# Shaping a minibinder to a Spirochaetaceae GP-PDE domain

The target is a GP-PDE domain-containing protein from Spirochaetaceae, and the sequence used here may represent just one domain of it. Its binding site spans helices, strands and loops, and mixes hydrophobic side chains with charged ones.

Target sequence: MINTIVTLHSGAHGLVPNSQEYLDLAARVKPDVVEVDVRSTSGGIAVLHHDPFVCQDGAEYAIEDSSWEKLSTLKPGLITLTEAMKFCHKNHLFMNLDLKTPRAADSVVKVVKKQKMTKEILFSGCRRDDILYLREQIPNIRILLNIDDHELDLDGDDYMDAVVQFVYLASELGCCGLNINYSYCRPELISYARTRSMPLMLWTIDHEAEMRRFLSLGVYSITTNRIDLFHKLQSEMNT

Starting minibinder, 81 residues: MTIEEKKEKAEEIFEEVVKELIEEEGEFEPDPSLVVVENYNGLKFFPFFIFRKGKVKEEDREKYYNLLSNSVIEELEKKIK

Predicted structure:
Amino acid sequence: MINTIVTLHSGAHGLVPNSQEYLDLAARVKPDVVEVDVRSTSGGIAVLHHDPFVCQDGAEYAIEDSSWEKLSTLKPGLITLTEAMKFCHKNHLFMNLDLKTPRAADSVVKVVKKQKMTKEILFSGCRRDDILYLREQIPNIRILLNIDDHELDLDGDDYMDAVVQFVYLASELGCCGLNINYSYCRPELISYARTRSMPLMLWTIDHEAEMRRFLSLGVYSITTNRIDLFHKLQSEMNT
Amino acid sequence: MTIEEKKEKAEEIFEEVVKELIEEEGEFEPDPSLVVVENYNGLKFFPFFIFRKGKVKEEDREKYYNLLSNSVIEELEKKIK
Repeated sequence: MINTIVTLHSGAHGLVPNSQEYLDLAARVKPDVVEVDVRSTSGGIAVLHHDPFVCQDGAEYAIEDSSWEKLSTLKPGLITLTEAMKFCHKNHLFMNLDLKTPRAADSVVKVVKKQKMTKEILFSGCRRDDILYLREQIPNIRILLNIDDHELDLDGDDYMDAVVQFVYLASELGCCGLNINYSYCRPELISYARTRSMPLMLWTIDHEAEMRRFLSLGVYSITTNRIDLFHKLQSEMNT
Repeated sequence: MTIEEKKEKAEEIFEEVVKELIEEEGEFEPDPSLVVVENYNGLKFFPFFIFRKGKVKEEDREKYYNLLSNSVIEELEKKIK
């Protein structure tokens, strides 16, 4: 029985990432998890945006150096984390908050504490220092340890040594799983993590052959822009 | 029940079942966390298990994961769904 957790990736089905239209899609489709990207303005307001800049008329404006007032004028569809969390709470959606910078972590802690929504989220985009900070600020919060692409060498003899070290580090830090690009995930990583009860969250799987392969390997979670494809494959594989 | 009431009841059942299983099976407690969502197929339960250093023996981690994932999820599905 395939019971893989599916995370809706921000930008699913060709929508503008981190937009109200994306959140509206999440409310209709009801994925297991809704992923959004979080950054901080110069004033410490948490906003949803993947890239560090807003672009207008050929100029780039760094989000962390710009006020909310300026950014909302430059990009009228920009959403605050507060707005997104209220929307998801109303719609009973669980969120993956992908933290893009250390300052985003500071801003998010303020929102999460004020809204009292600790049970409705997990954090991703986190490394050792982020995890230690977040754990101190919000005890018992679910946090994924991110593995960056350059930290696993698919062709290197030390691939499994690195895997063992990351699983150990995640355990030491009290993480609820590993967040990793699917293209760096060999089957032996899946097997090892399973023996250590360390969930793997694989991103971003959008093509049928790859999705079918990882679903057949029984991965804990996938992140996709193609939840329609996930539903199709899950239905086929459970009959 | 409302979805919020179902979530609260599921968390209570989860904590009770986990406590009983761990007391029966081991000296150390994992730090379990349950996520309950209403998705395209109804209620879905997926546990996150946090095995902090010194809480569970390394050799027993897979055993506890399997017990918690299979037995606890089945019990929740019977009592909540």

All structures and effects on binding described here are computed predictions, not laboratory measurements. Each round makes changes to the baseline, the best design so far. Residues of the target are always labelled as such; all others belong to the binder.

## Round 1: Glu58Asp/Arg61Tyr

Both positions lie in the binder's second helix and rest against target Arg196, with which Glu58 forms a salt bridge. Arg61 also hydrogen-bonds to target Ser171 and, through its backbone, to target Ser197. Should these changes be adopted, the target is predicted to be held more tightly, and the variant becomes the baseline.

Asp58 keeps the salt bridge, while Tyr61 retains the contacts with target Arg196 and Ser197 but not the bond to target Ser171. Removing a positive charge beside a target arginine plausibly helps, although neither change is tested alone.

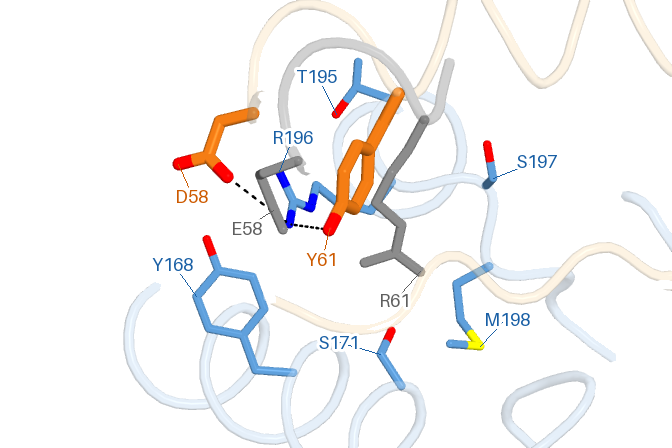
Glu58Asp/Arg61Tyr near target Ser171, Arg196 and Ser197, with old side chains in gray, new ones in orange and target residues in blue. Only one of the repeated predictions is pictured each time, with dashes for its possible hydrogen bonds; some don't hold up in repeat predictions, and the text doesn't count them.

## Round 2: Asn39Asp/Tyr61Asn

Asn39, in the first strand, hydrogen-bonds to target Asp32, and Tyr61 leans on target Arg196. Given these changes, the model would expect diminished binding, so the baseline stands.

Asp39 puts a negative charge beside target Asp32, and Val37 loses touch with target Phe94. Asn61 keeps the tyrosine's partners. Repulsion in place of a hydrogen bond is the likelier cause, though the smaller side chain at 61 may contribute.

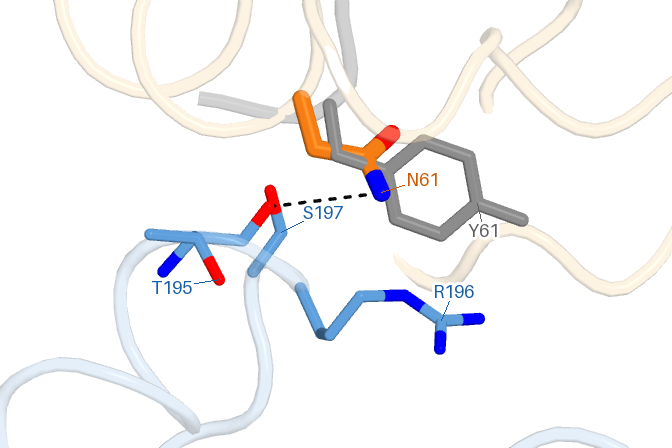
Tyr61Asn beside target Thr195, Arg196 and Ser197.

## Round 3: Phe46Trp

Phe46, in the second strand, touches target Ile5. Predicted binding after Phe46Trp is stronger, and the change is carried forward.

Trp46 reaches target Ile5, Val33, Phe94, Met201 and Tyr220, and hydrogen-bonds to that tyrosine. The larger indole appears to fill a hydrophobic pocket while supplying a donor that phenylalanine lacks. Some neighboring strand contacts disappear, but Glu29 gains a salt bridge to target Arg135, and Tyr40 settles against target Phe230 and Gln234.

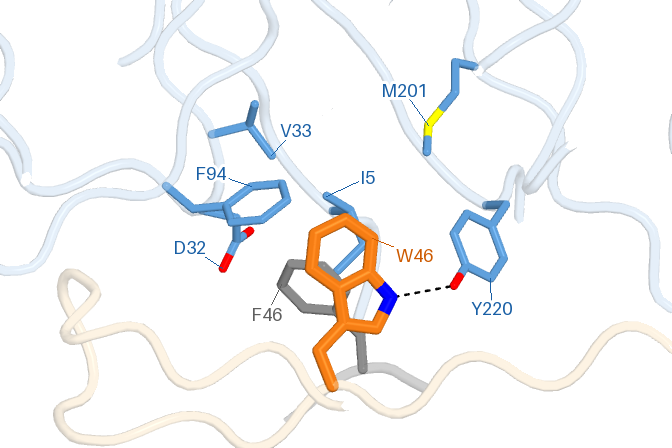
Phe46Trp among target Ile5, Val33, Phe94, Met201 and Tyr220.

## Round 4: Glu38Leu/Phe48Gln

Glu38, in the first strand, forms a salt bridge with target Lys30 and a backbone hydrogen bond with target His92. Phe48, in the second, lies against target Arg142 and Cys176. The pair of changes greatly weakens modelled binding and is discarded.

No reliable bound arrangement emerges, so new contacts cannot be assigned. The loss of either the charge pair or the aromatic packing could be responsible.

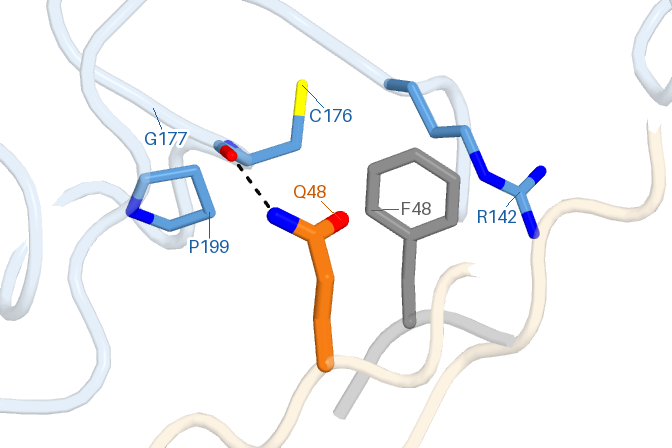
Phe48Gln near target Arg142, Cys176 and Pro199.

## Round 5: Leu34Trp/Phe48Gln

The same replacement of Phe48 now accompanies a change at Leu34, whose backbone in the first strand hydrogen-bonds to target Arg142. Following these changes, predicted binding is sharply reduced, and the baseline is retained.

Again the binder cannot be placed with confidence. Phe48Gln is common to both rounds, which suggests that the ring matters, but each companion change could also be harmful.

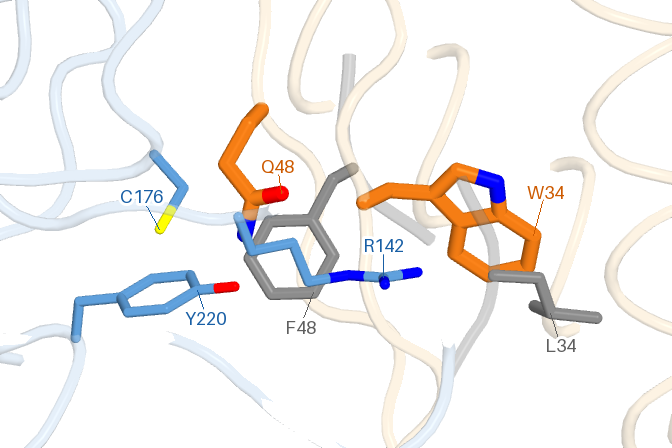
Leu34Trp/Phe48Gln with target Arg142, Cys176 and Tyr220.

## Round 6: Tyr40Gly/Trp46Phe

The loop residue Tyr40 bonds backbone to backbone with target Lys30, lies along target Phe230 and His231, and hydrogen-bonds to target Gln234. Trp46 occupies the hydrophobic pocket. Should both be replaced, the target is expected to be held more weakly, so neither change is kept.

The binder shifts, with Gly40 only grazing target Lys30 and Phe46 reaching only target Ile5. Undoing round 3 probably explains part of the loss, and a flexible glycine in place of a packed ring may add to it.

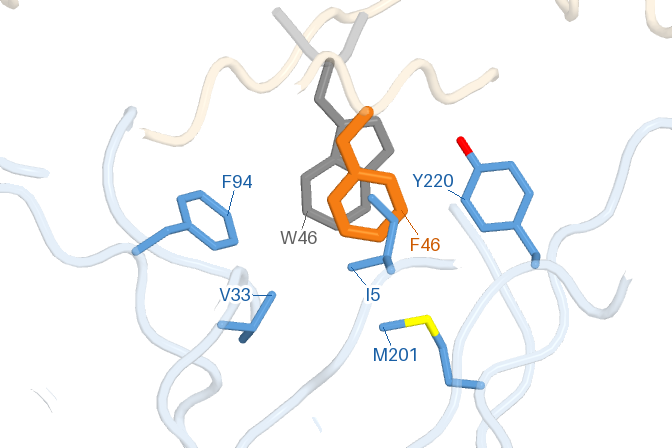
Trp46Phe among target Ile5, Val33, Phe94, Met201 and Tyr220.

## Round 7: Pro30Trp/Tyr40Leu

Pro30 sits in a loop against target Asn140 and Gly174, while Tyr40 links target Lys30 with the helix bearing target Gln234. Given these changes, the model would expect poorer binding, and the baseline stays.

Trp30 finds no lasting partner, and Leu40 touches target Val29 and Lys30 instead of that helix. The binder moves, losing its salt bridges to target Arg135 and Arg196. One or both original residues may therefore help set its orientation.

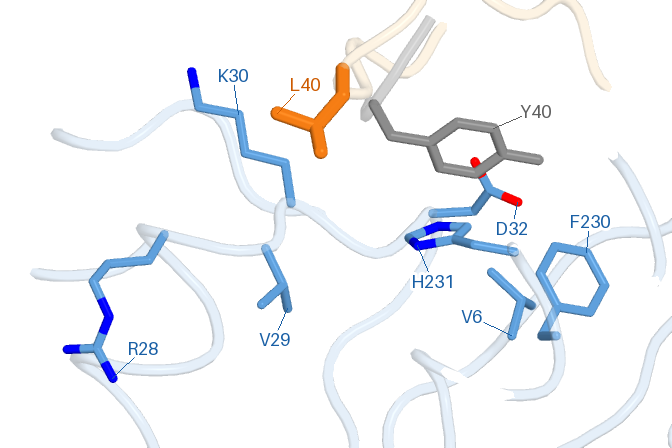
Tyr40Leu near target Val29, Lys30, Phe230 and His231.

## Round 8: Glu4Ile/Asp58His

Glu4, in the first helix, touches target His92, and Asp58 pairs with target Arg196. Computed binding after these changes is far weaker, and both are dropped.

The prediction offers no dependable complex. Histidine is a poor substitute for a carboxylate beside arginine, which may matter, but its effect cannot be separated from that of Glu4Ile.

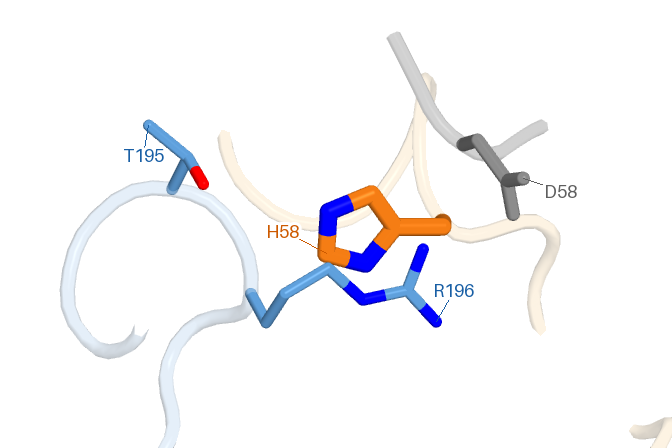
Asp58His near target Thr195 and Arg196, with the variant superimposed on the earlier design's pose.

## Round 9: Lys7Gln/Glu29Lys

Lys7, in the first helix, only brushes target His92, whereas the loop residue Glu29 forms a salt bridge with target Arg135. The changes severely weaken predicted binding and are not retained.

The binder's position is too uncertain to give contacts. Charge reversal opposite target Arg135 is a reasonable suspect, since it would turn attraction into repulsion.

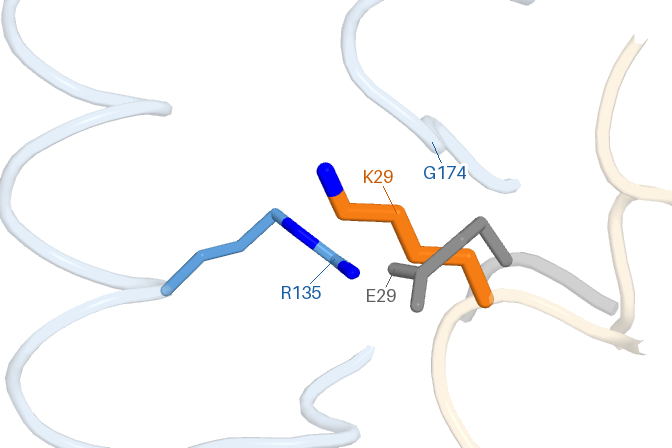
Glu29Lys near target Arg135 and Gly174, with the variant superimposed on the earlier design's pose.

## Round 10: Ile3Thr/Pro30Gln

Ile3, in the first helix, rests on target His92, and Pro30 on target Asn140 and Gly174. Following these changes, modelled binding is greatly reduced, leaving the baseline in place.

Thr3 still meets target His92, but Gln30 makes only glancing contact with target Arg135 and Gly174. As in round 7, the loop may miss proline's compact, rigid ring, though reduced hydrophobic surface at position 3 could also count.

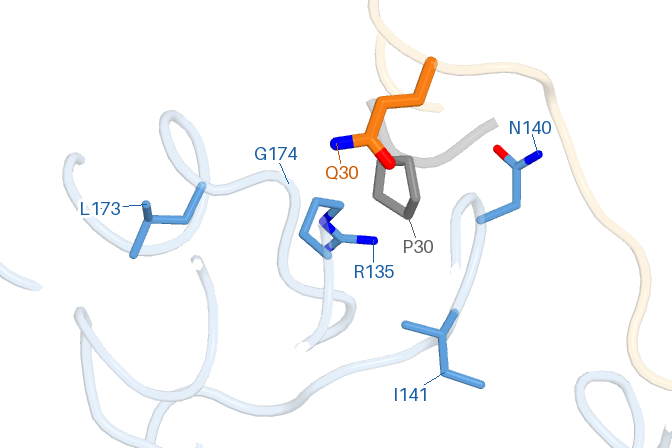
Pro30Gln beside target Arg135, Asn140 and Gly174.

## Round 11: Asp58Trp/Tyr61Gln

Both residues engage target Arg196, Asp58 by charge and Tyr61 by packing. Should these changes be adopted, the predicted hold on the target is weaker, so they are set aside.

Trp58 lies against target Arg196 and makes a backbone hydrogen bond with it, while Gln61 scarcely reaches target Ser171. Contacts with target Arg135 and Arg194 also lapse. The tryptophan's packing apparently cannot make up for the lost salt bridges and tyrosine contacts.

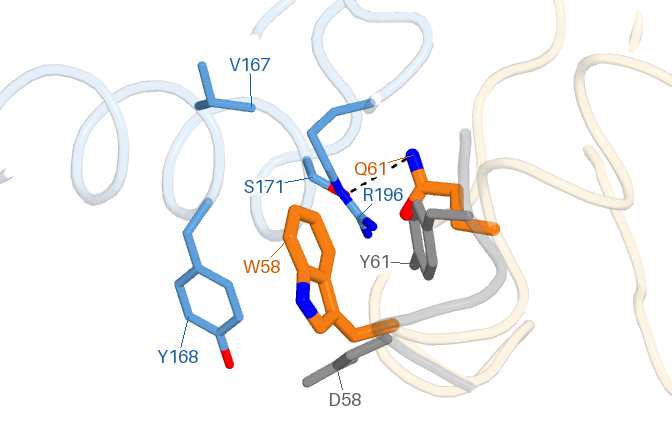
Asp58Trp/Tyr61Gln near target Tyr168, Ser171 and Arg196, with the old binder superimposed on the new pose.

## Round 12: Glu4Tyr/Glu62Val

Glu4 contacts target His92, and Glu62, in the second helix, lies against target Arg194 and Thr195. Given these changes, the model would expect much diminished binding, and the baseline is kept.

Tyr4 merely skims target His89 and His92, and Val62 keeps only target Thr195. Farther away, Glu29 parts from target Arg135 and Tyr40 from target Phe230. Removing acids may reduce attraction to an arginine-rich site, but the contacts do not fully explain so large a loss.

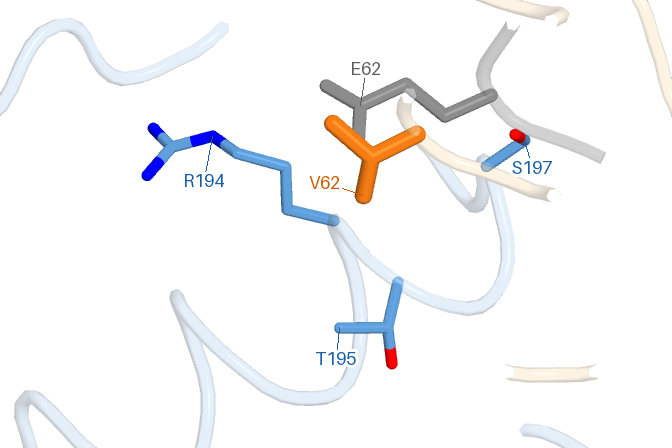
Glu62Val beside target Arg194, Thr195 and Ser197.

## Round 13: Ile3Phe/Lys53Val

Ile3 rests on target His92, while the loop residue Lys53 touches and hydrogen-bonds to target Tyr168. Predicted binding after these changes is stronger, and both enter the baseline.

Phe3 stays on target His92, and Val53 nestles against target Tyr168 and Ser171. Lys7 gains a salt bridge to target Glu120, while Glu62 leaves target Thr195. An aromatic partner for the histidine and a compact nonpolar group beside the tyrosine could each help; their shares are unknown.

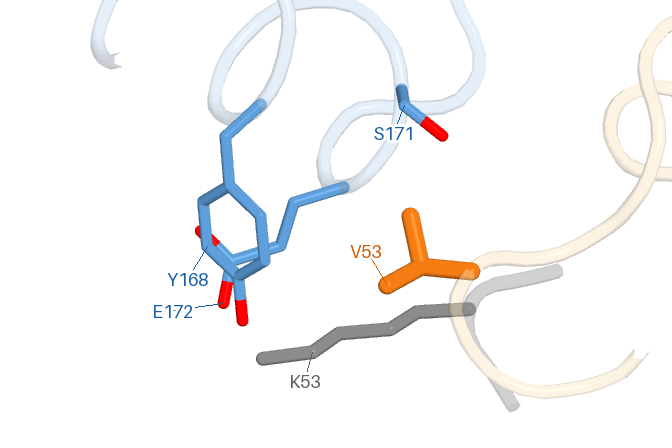
Lys53Val near target Tyr168, Ser171 and Glu172.

## Round 14: Glu29Ser/Phe51Gln

Glu29 pairs with target Arg135 and touches target Gly174, whereas Phe51, in a loop, has only marginal contact with target Ser171. The changes markedly weaken computed binding and are discarded.

Ser29 has no stable partner, Asp31 loses target Asn140, and Val35 loses target Arg142. Gln51 meanwhile packs against target Ser171, Gly174 and Met198, and Phe48 gains contacts too. The losses around position 29 seem to outweigh these additions, consistent with round 9, although Glu29 is never changed alone.

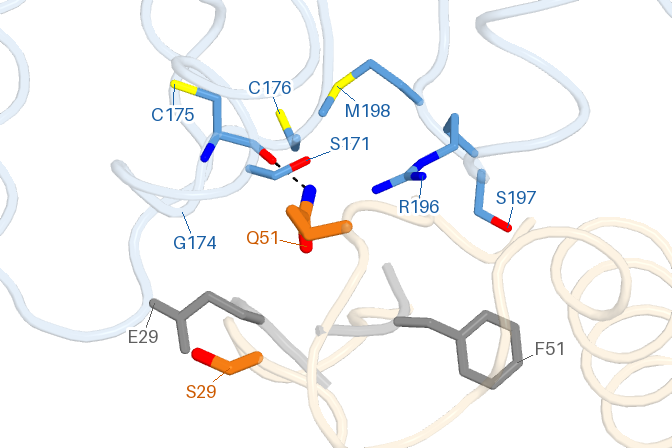
Glu29Ser/Phe51Gln with target Ser171, Gly174 and Met198, the old binder superimposed on the new pose.

## Round 15: Phe3Trp/Lys44Pro

Phe3 lies on target His92, and Lys44, in the second strand, forms a salt bridge with target Asp32. Following these changes, expected binding is steeply reduced, and neither is adopted.

No trustworthy placement is found. Proline removes the charge and a backbone donor, and may distort the strand carrying Trp46. Tryptophan may also be too bulky at position 3.

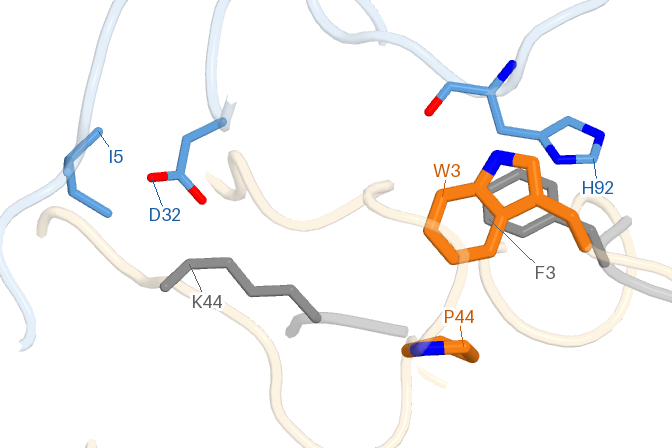
Phe3Trp/Lys44Pro near target Ile5, Asp32 and His92, with the variant superimposed on the earlier design's pose.

## The resulting design

The best design is that of round 13, carrying Ile3Phe/Phe46Trp/Lys53Val/Glu58Asp/Arg61Tyr. It is predicted to bind far better than the starting design, and its interface is modelled with confidence.

Final sequence: MTFEEKKEKAEEIFEEVVKELIEEEGEFEPDPSLVVVENYNGLKFWPFFIFRVGKVKDEDYEKYYNLLSNSVIEELEKKIK

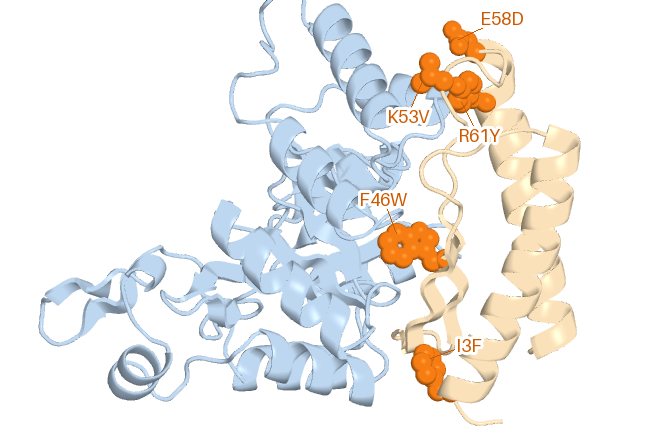
The final complex, with the target in pale blue, the binder in pale orange and side chains that differ from the start as orange spheres.

## What the target asks of a binder

The predictions most clearly favor tryptophan at position 46, where it spans the pocket between target Ile5 and Tyr220 and adds a hydrogen bond. The other preferences are less certain because they rest on paired changes. They include aromatic rings at 48 against target Arg142 and Cys176, at 40 against target Phe230, His231 and Gln234, and at 61 against target Arg196. Phenylalanine at 3, proline at 30 and valine at 53 complete the favored packing.

Around these contacts, the predictions favor complementary polar groups: acids at 29 and 58 facing target Arg135 and Arg196, and Lys44 and neutral Asn39 beside target Asp32. Glu4, Glu38 and Glu62 are also prudent to keep. The same predictions argue against placing like charges together, replacing packed rings with smaller or more polar side chains, and putting proline in the second strand.